Q: The target is a DUF4258 domain-containing protein from Hyphomicrobiales: MSNILRRVQTLVRSGDYIVSRHGFRELAADDIVAEEALGGIEAAFVVEEYLESRKEPSVLVLQYDRGGRPIHVMWGVPRNAGRPAILVTAYRPAPERWSNDFKRRLK

The starting binder is this nanobody, numbered sequentially along its chain: EVQLQASGGGLVQAGGSLRLSCAASRSPSIIYETGWYRQAPGKQRELVASITGRGTKDYPDSVKGRFAISRDNAENTVYLQMNSLKPEDTAVYYCNTRTFSDKSFWGQGTQVTVSS

A: All structures and binding effects described here are computed predictions, not measurements.

Q: In the binder's CDR3 loop, Ser101 hydrogen-bonds to the target's Glu26 and rests against its Tyr91. What does S101R do?

A: It ranks lower than the starting design. The variant has no reliable placement on the target, so its new contacts are unknown. Arginine complements glutamate in charge, but it may be too long for a spot where a small hydroxyl already reaches its partner.

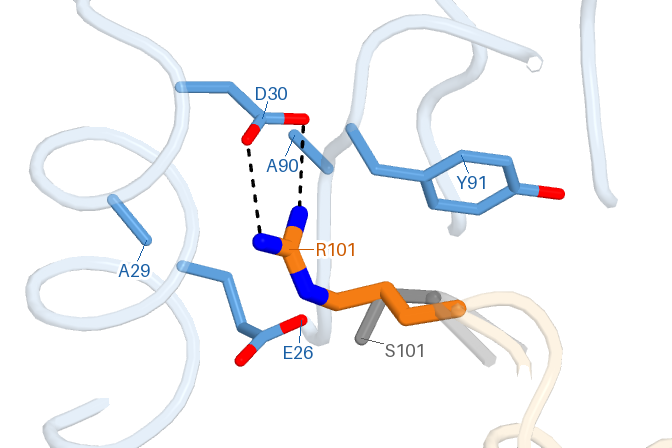
S101R, with the old side chain in gray, the new one in orange, and target residues including Glu26 and Tyr91 in blue. Only one of the repeated predictions is pictured each time, with dashes for its possible hydrogen bonds; some don't hold up in repeat predictions, and the text doesn't count them.

Q: Next door, Phe100 nestles among the target's Tyr50, Leu60, Met74 and Tyr91. How does F100L fare?

A: This edit is expected to hurt, and the binding pose becomes uncertain. Leucine is still hydrophobic, but it probably covers this patch of the target's strands less fully than a broad, flat ring.

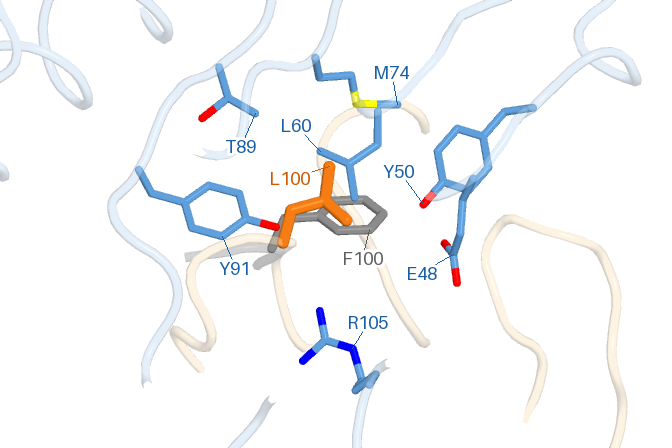
F100L among target residues including Tyr50, Leu60, Met74 and Tyr91.

Q: In CDR1, Arg26 lies near the target's similarly charged Arg25, and Ile30 touches its His22. What if both change along with Phe100 in its hydrophobic patch, as R26G+I30V+F100Y?

A: The combination is predicted to diminish binding, with no trustworthy pose. Any relief from charge repulsion may be outweighed by a shorter side chain at 30, a hydroxyl in the hydrophobic patch or a floppier loop. These effects cannot be separated here.

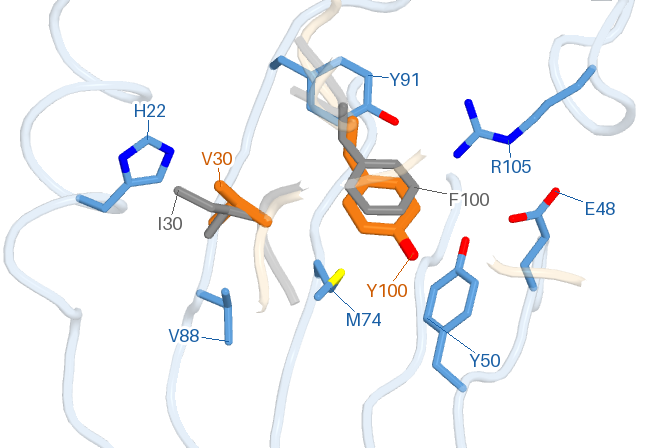
F100Y and I30V, with the target's His22, Tyr50, Met74 and Tyr91.

Q: Arg54, in CDR2, lies against the target's Glu48 and Tyr50. What happens with R54H?

A: It ranks below the starting design, and where the histidine settles is unclear. Being shorter and mostly uncharged, it may suit an acidic and aromatic surface less well than arginine in this version of the loop.

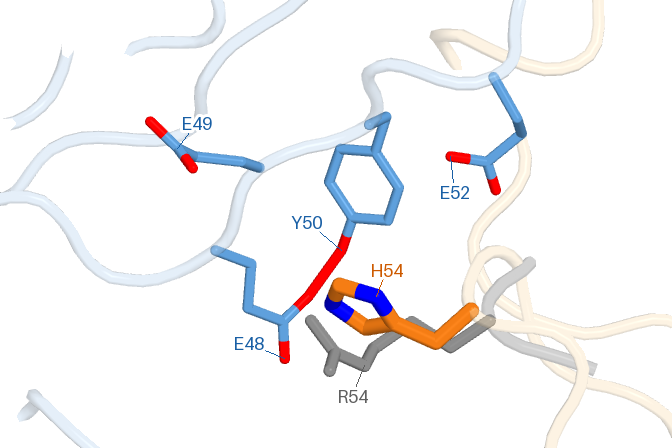
R54H beside the target's Glu48, Glu49, Tyr50 and Glu52.

Q: And R54G, at the same contact with Glu48 and Tyr50?

A: Glycine is also expected to hurt. No clear pose emerges, but removing the side chain plausibly costs CDR2 its only steady hold on the target and makes the loop more flexible.

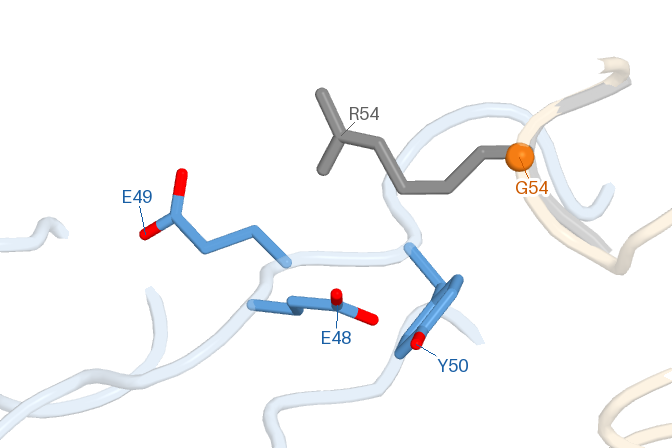
R54G laid onto the earlier design's pose, near the target's Glu48, Glu49 and Tyr50.

Q: What about R54M, which offers those two target residues a long, neutral side chain?

A: Methionine ranks lower as well, and its contacts are unresolved. Length alone apparently cannot replace arginine in this loop as it stands, perhaps because the acidic surroundings prefer a polar group.

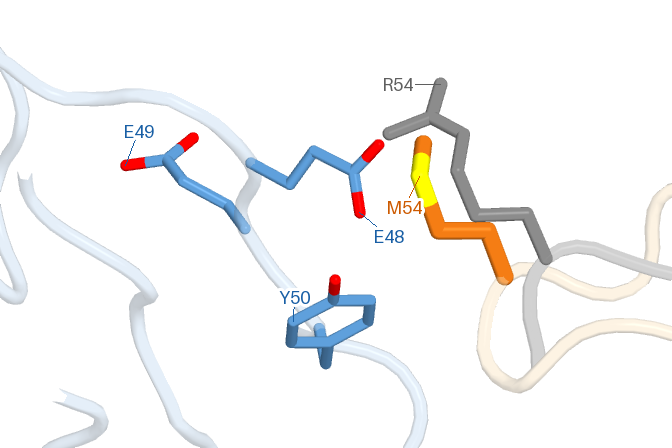
R54M next to the target's Glu48, Glu49 and Tyr50.

Q: Ile30 meets the target's His22, Ser101 meets its Glu26 and Tyr91, and Lys103 in CDR3 forms a salt bridge with that same Glu26. How does I30V+S101T+K103D compare?

A: Together these edits are predicted to diminish binding, and the binder cannot be placed with confidence. Aspartate would set a negative charge beside Glu26, which makes it a reasonable suspect, although the other two edits may contribute.

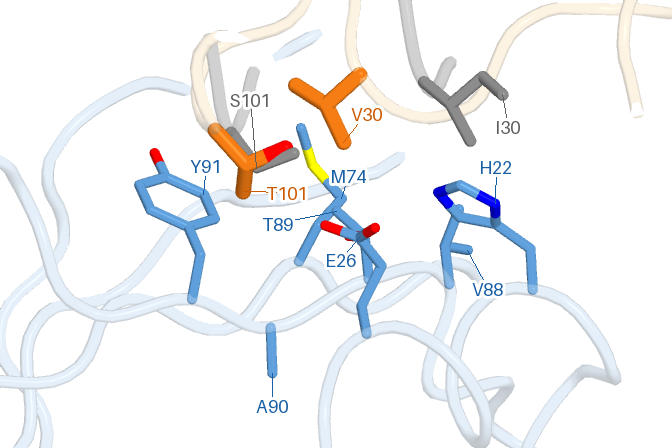
I30V and S101T laid onto the earlier design's pose, with the target's His22, Glu26 and Tyr91.

Q: Suppose only the lysine that pairs with Glu26 changes, through K103S?

A: That alone ranks lower. The pose is uncertain, but serine has neither the charge nor the reach of lysine, which suggests that the salt bridge to this target helix matters.

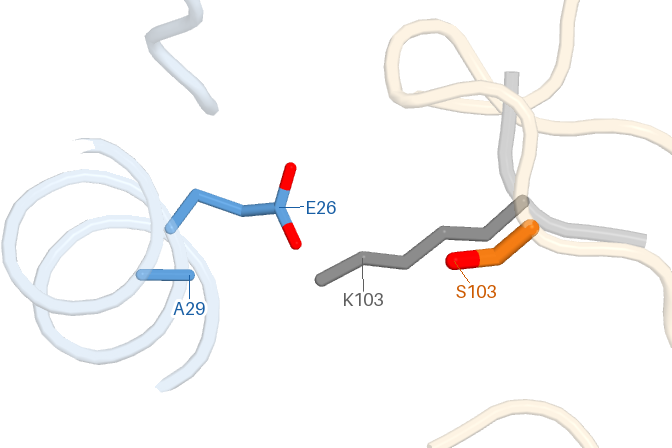
K103S laid onto the earlier design's pose, near the target's Glu26 and Ala29.

Q: Arg98 in CDR3 sits close to another positive residue, the target's Arg97. What about I30V+R98A+F100M, which also alters the His22 contact and the ring in the hydrophobic patch?

A: The set is expected to hurt and yields no dependable pose. Alanine should ease the repulsion, but valine and a flexible methionine may fit their sites less snugly. The effect of R98A by itself remains unknown.

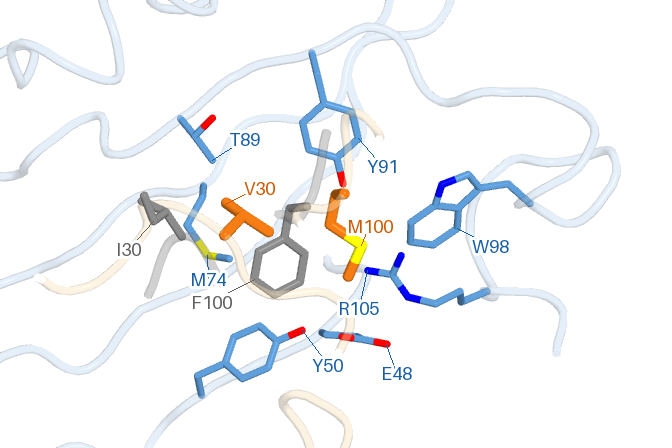
F100M and I30V laid onto the earlier design's pose, with the target's Tyr50, Met74 and Tyr91.

Q: Asp102 in CDR3 leans on the target's Arg97 and makes a salt bridge with it. What does D102P do?

A: It ranks far lower, with no credible placement on the target. Proline removes the negative charge, lacks a backbone amide hydrogen and restricts the backbone. It may therefore both break the salt bridge and distort the stretch from Phe100 to Lys103, all of which contacts the target.

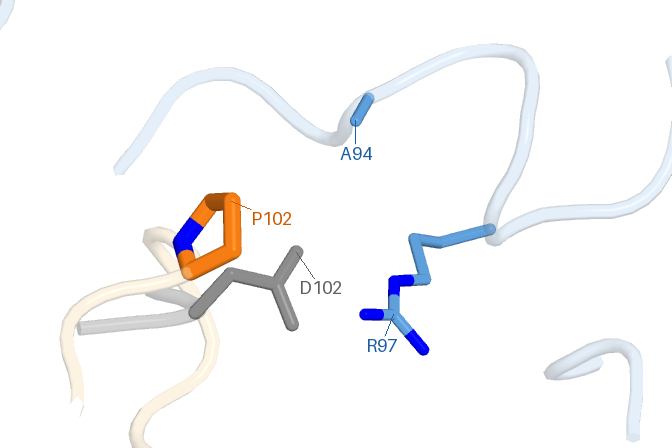
D102P laid onto the earlier design's pose, beside the target's Ala94 and Arg97.

Q: Back in CDR1, where Ile30 rests on the target's His22, how does I30S do?

A: Serine is predicted to diminish binding. Its contacts cannot be read reliably, but a small polar group probably fails to supply the nonpolar surface that isoleucine lays against the histidine.

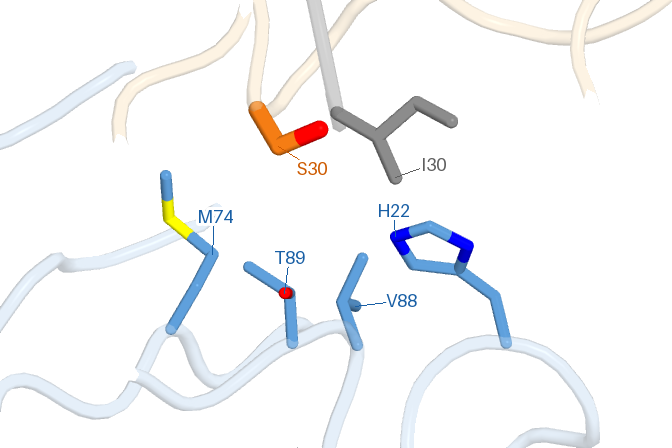
I30S laid onto the earlier design's pose, with the target's His22, Met74 and Val88.

Q: Tyr32 in CDR1 lies along the target's Arg105, while Arg98 is near its Arg97 and Lys103 pairs with its Glu26. What comes of Y32L+R98S+K103R?

A: This variant ranks lower, and its pose is in doubt. Leucine gives up an aromatic face that suits an arginine partner, and Arg103 keeps the charge but changes its geometry. Either could be responsible, as could the edit at 98.

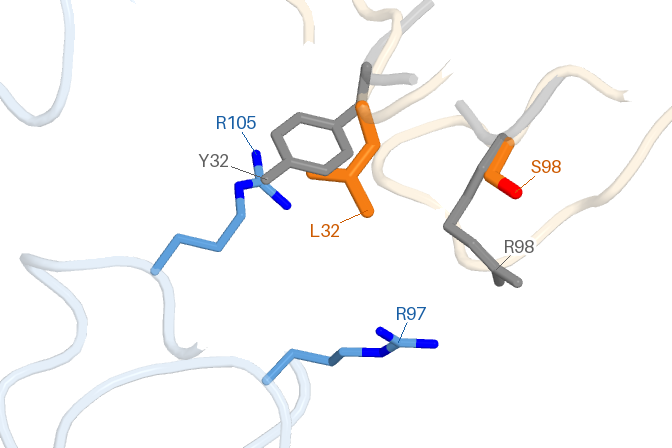
Y32L and R98S laid onto the earlier design's pose, near the target's Arg97 and Arg105.

Q: Consider R54G+D58N+D102E. Arg54 touches the target's Glu48 and Tyr50, Asp58 in CDR2 has no steady partner, and Asp102 pairs with the target's Arg97.

A: These edits are expected to hurt, so the starting sequence is still the best design so far. The new contacts are uncertain. R54G ranks lower by itself and could account for the result, which leaves little to conclude about the other two.

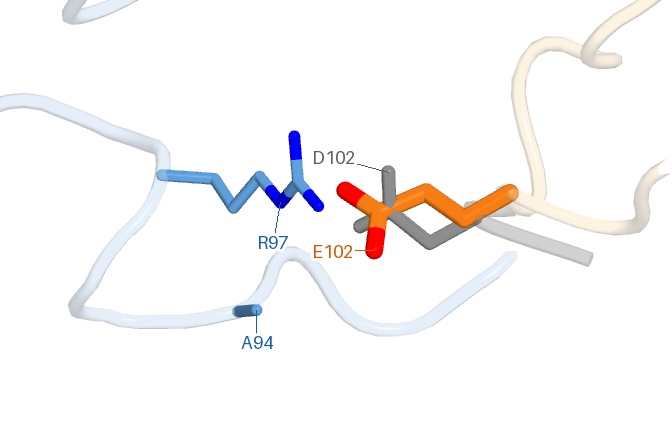
D102E beside the target's Ala94 and Arg97.

Q: Gly53 in CDR2 makes no lasting contact with the target. What is the effect of G53A?

A: It is predicted to boost binding, and this variant becomes the best design so far. Ala53 now sits against the target's Tyr50. The added methyl group probably fills a small gap beside the ring, and alanine may also steady the loop.

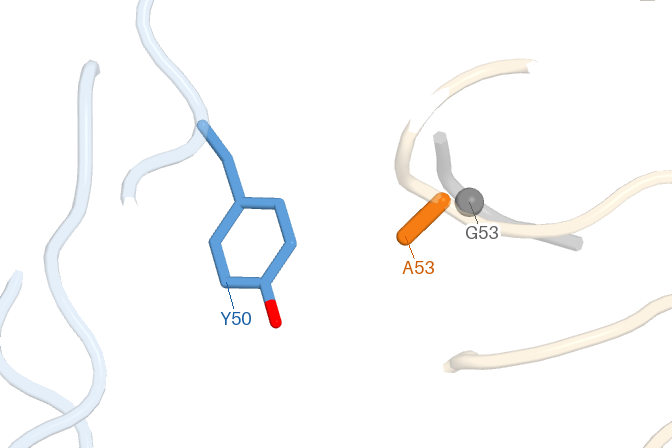
G53A next to the target's Tyr50.

Q: In that design, Ala53 touches the target's Tyr50, Ile30 touches its His22, and Arg98 lies against its Arg97 and near its Arg105. What about I30V+A53V+R98Y?

A: It ranks far below the best design so far, so Ala53 stays. There is no reliable pose to explain the drop. Branched valine may crowd a space that fits a methyl group, or tyrosine may be awkward at 98. I30V recurs in lower-ranked variants, but never alone, so its share is unknown.

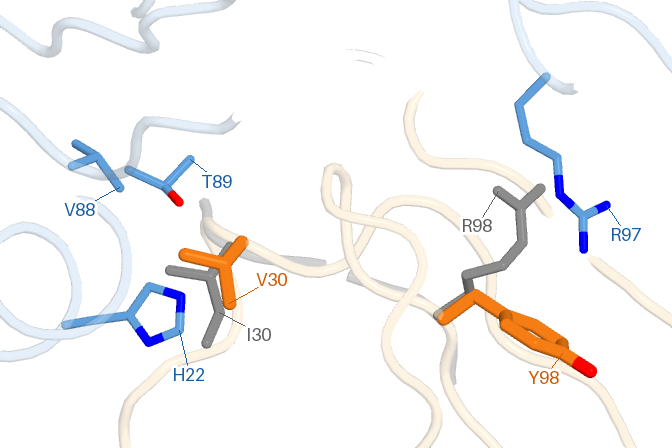
I30V and R98Y, with the target's His22, Val88 and Arg97.

Q: With Ala53 in place, Arg54 still contacts the target's Glu48 and Tyr50. How does R54T fare?

A: It ranks about the same and is not carried forward. Threonine keeps the contact with Tyr50 but loses the one with Glu48. Ala53 may give CDR2 enough of a foothold to make arginine less important, though the earlier replacements at 54 are different residues, so the comparison is indirect.

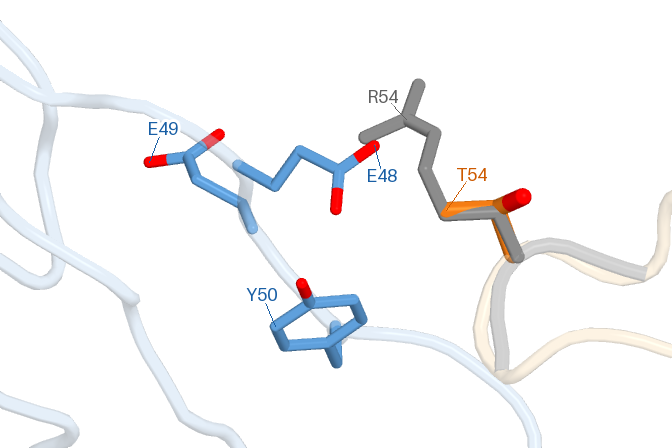
R54T near the target's Glu48, Glu49 and Tyr50.

Q: And if R54S puts serine in place of that arginine on Glu48 and Tyr50?

A: Predicted binding is again essentially unchanged, and Arg54 is kept. Serine only grazes Tyr50, which suggests that extensive contact from position 54 is dispensable when Ala53 is present.

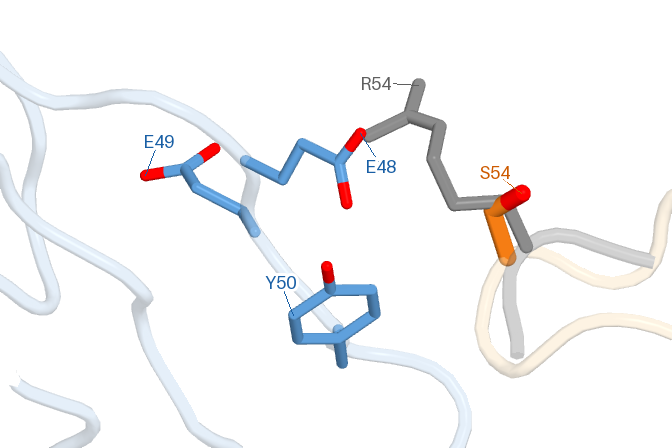
R54S near the target's Glu48, Glu49 and Tyr50.

Q: In CDR1, Arg26 is near the target's Arg25, Ser29 just brushes its Glu56, Met74 and Val88, and Tyr32 now both touches and hydrogen-bonds to its Arg105. What does R26Q+S29Q+Y32W do?

A: The trio is expected to help, and it joins Ala53 in the best design so far. Gln26 makes only glancing contact with the target's His22 and Arg25, without the like-charge pairing. Gln29 hydrogen-bonds to both the backbone and side chain of Glu56 and rests on Val88. Trp32 stays against Arg105, though the hydrogen bond is gone. Elsewhere, Phe100 regains its contact with the target's Leu60, while Arg54 leaves Tyr50. Less repulsion, glutamine's longer reach and a broader aromatic face could each contribute, but none can be credited separately.

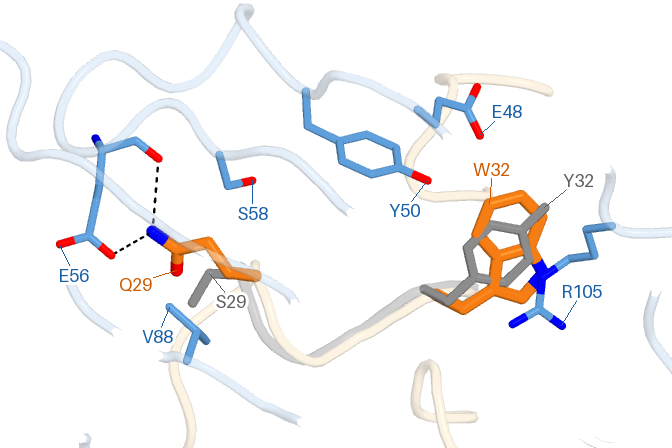
S29Q and Y32W, with target residues including Glu56, Ser58, Val88 and Arg105.

Q: Ile31, also in CDR1, has no consistent contact with the target. What happens with I31F?

A: The variant ranks higher, and the edit is kept. Phe31 has no steady target contact either, so contacts at this position do not explain the gain. The ring might help shape the loop from within the binder.

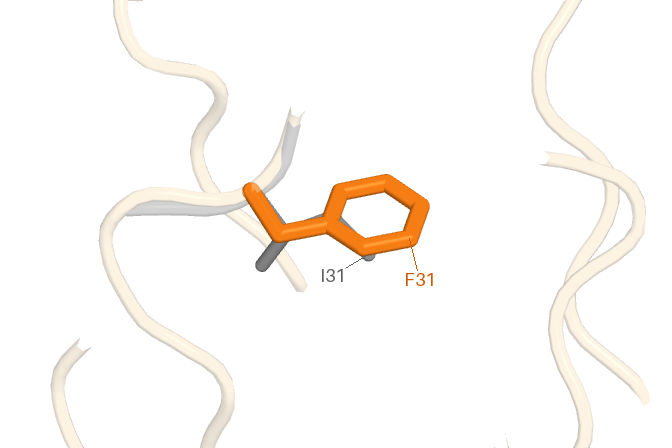
I31F, with no target residue close enough to be drawn.

Q: Which design is best overall?

A: The one carrying R26Q+S29Q+I31F+Y32W+G53A: EVQLQASGGGLVQAGGSLRLSCAASQSPQIFWETGWYRQAPGKQRELVASITARGTKDYPDSVKGRFAISRDNAENTVYLQMNSLKPEDTAVYYCNTRTFSDKSFWGQGTQVTVSS

It ranks far higher than the starting design, and its interface is predicted with moderate confidence. In this model, Gln29 keeps its hydrogen bonds and lies against the target's Glu56 and Ser58. Arg54 forms a salt bridge with the target's Glu48, and the backbone of the binder's framework residue Ala74 hydrogen-bonds to the target's Lys55.

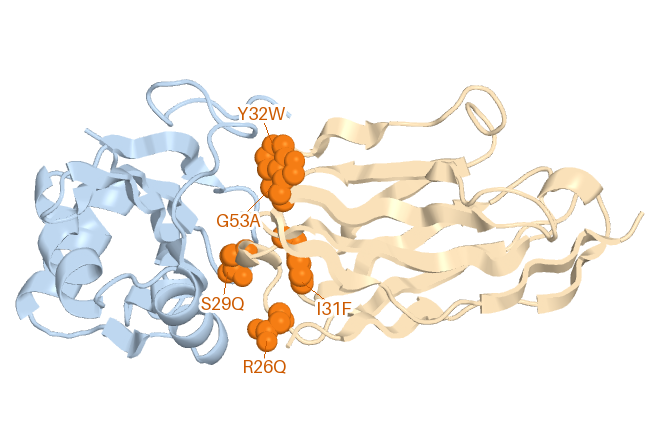
The whole final complex, with the target in pale blue, the binder in pale orange and side chains that differ from the start as orange spheres.

Q: What does this target want from a binder?

A: The predictions favor a CDR3 that combines an aromatic anchor with matched polar groups. Phe100 covers the target's Tyr50, Leu60, Met74 and Tyr91, a small Ser101 and a positive Lys103 engage its Glu26, and a negative Asp102 pairs with its Arg97.

In CDR2, they favor a small nonpolar Ala53 against the target's Tyr50. Alongside it, arginine, threonine and serine do about equally well at 54. In CDR1, they favor a hydrophobic Ile30 on the target's His22 and phenylalanine at 31. They also favor, as a group, a neutral Gln26 near the target's Arg25, Gln29 reaching its Glu56 and Trp32 against its Arg105.

Among single edits, the predictions argue most strongly against proline at 102. They also disfavor leucine at 100, arginine at 101, serine at 30 or 103 and, at least while 53 is glycine, histidine, glycine or methionine at 54.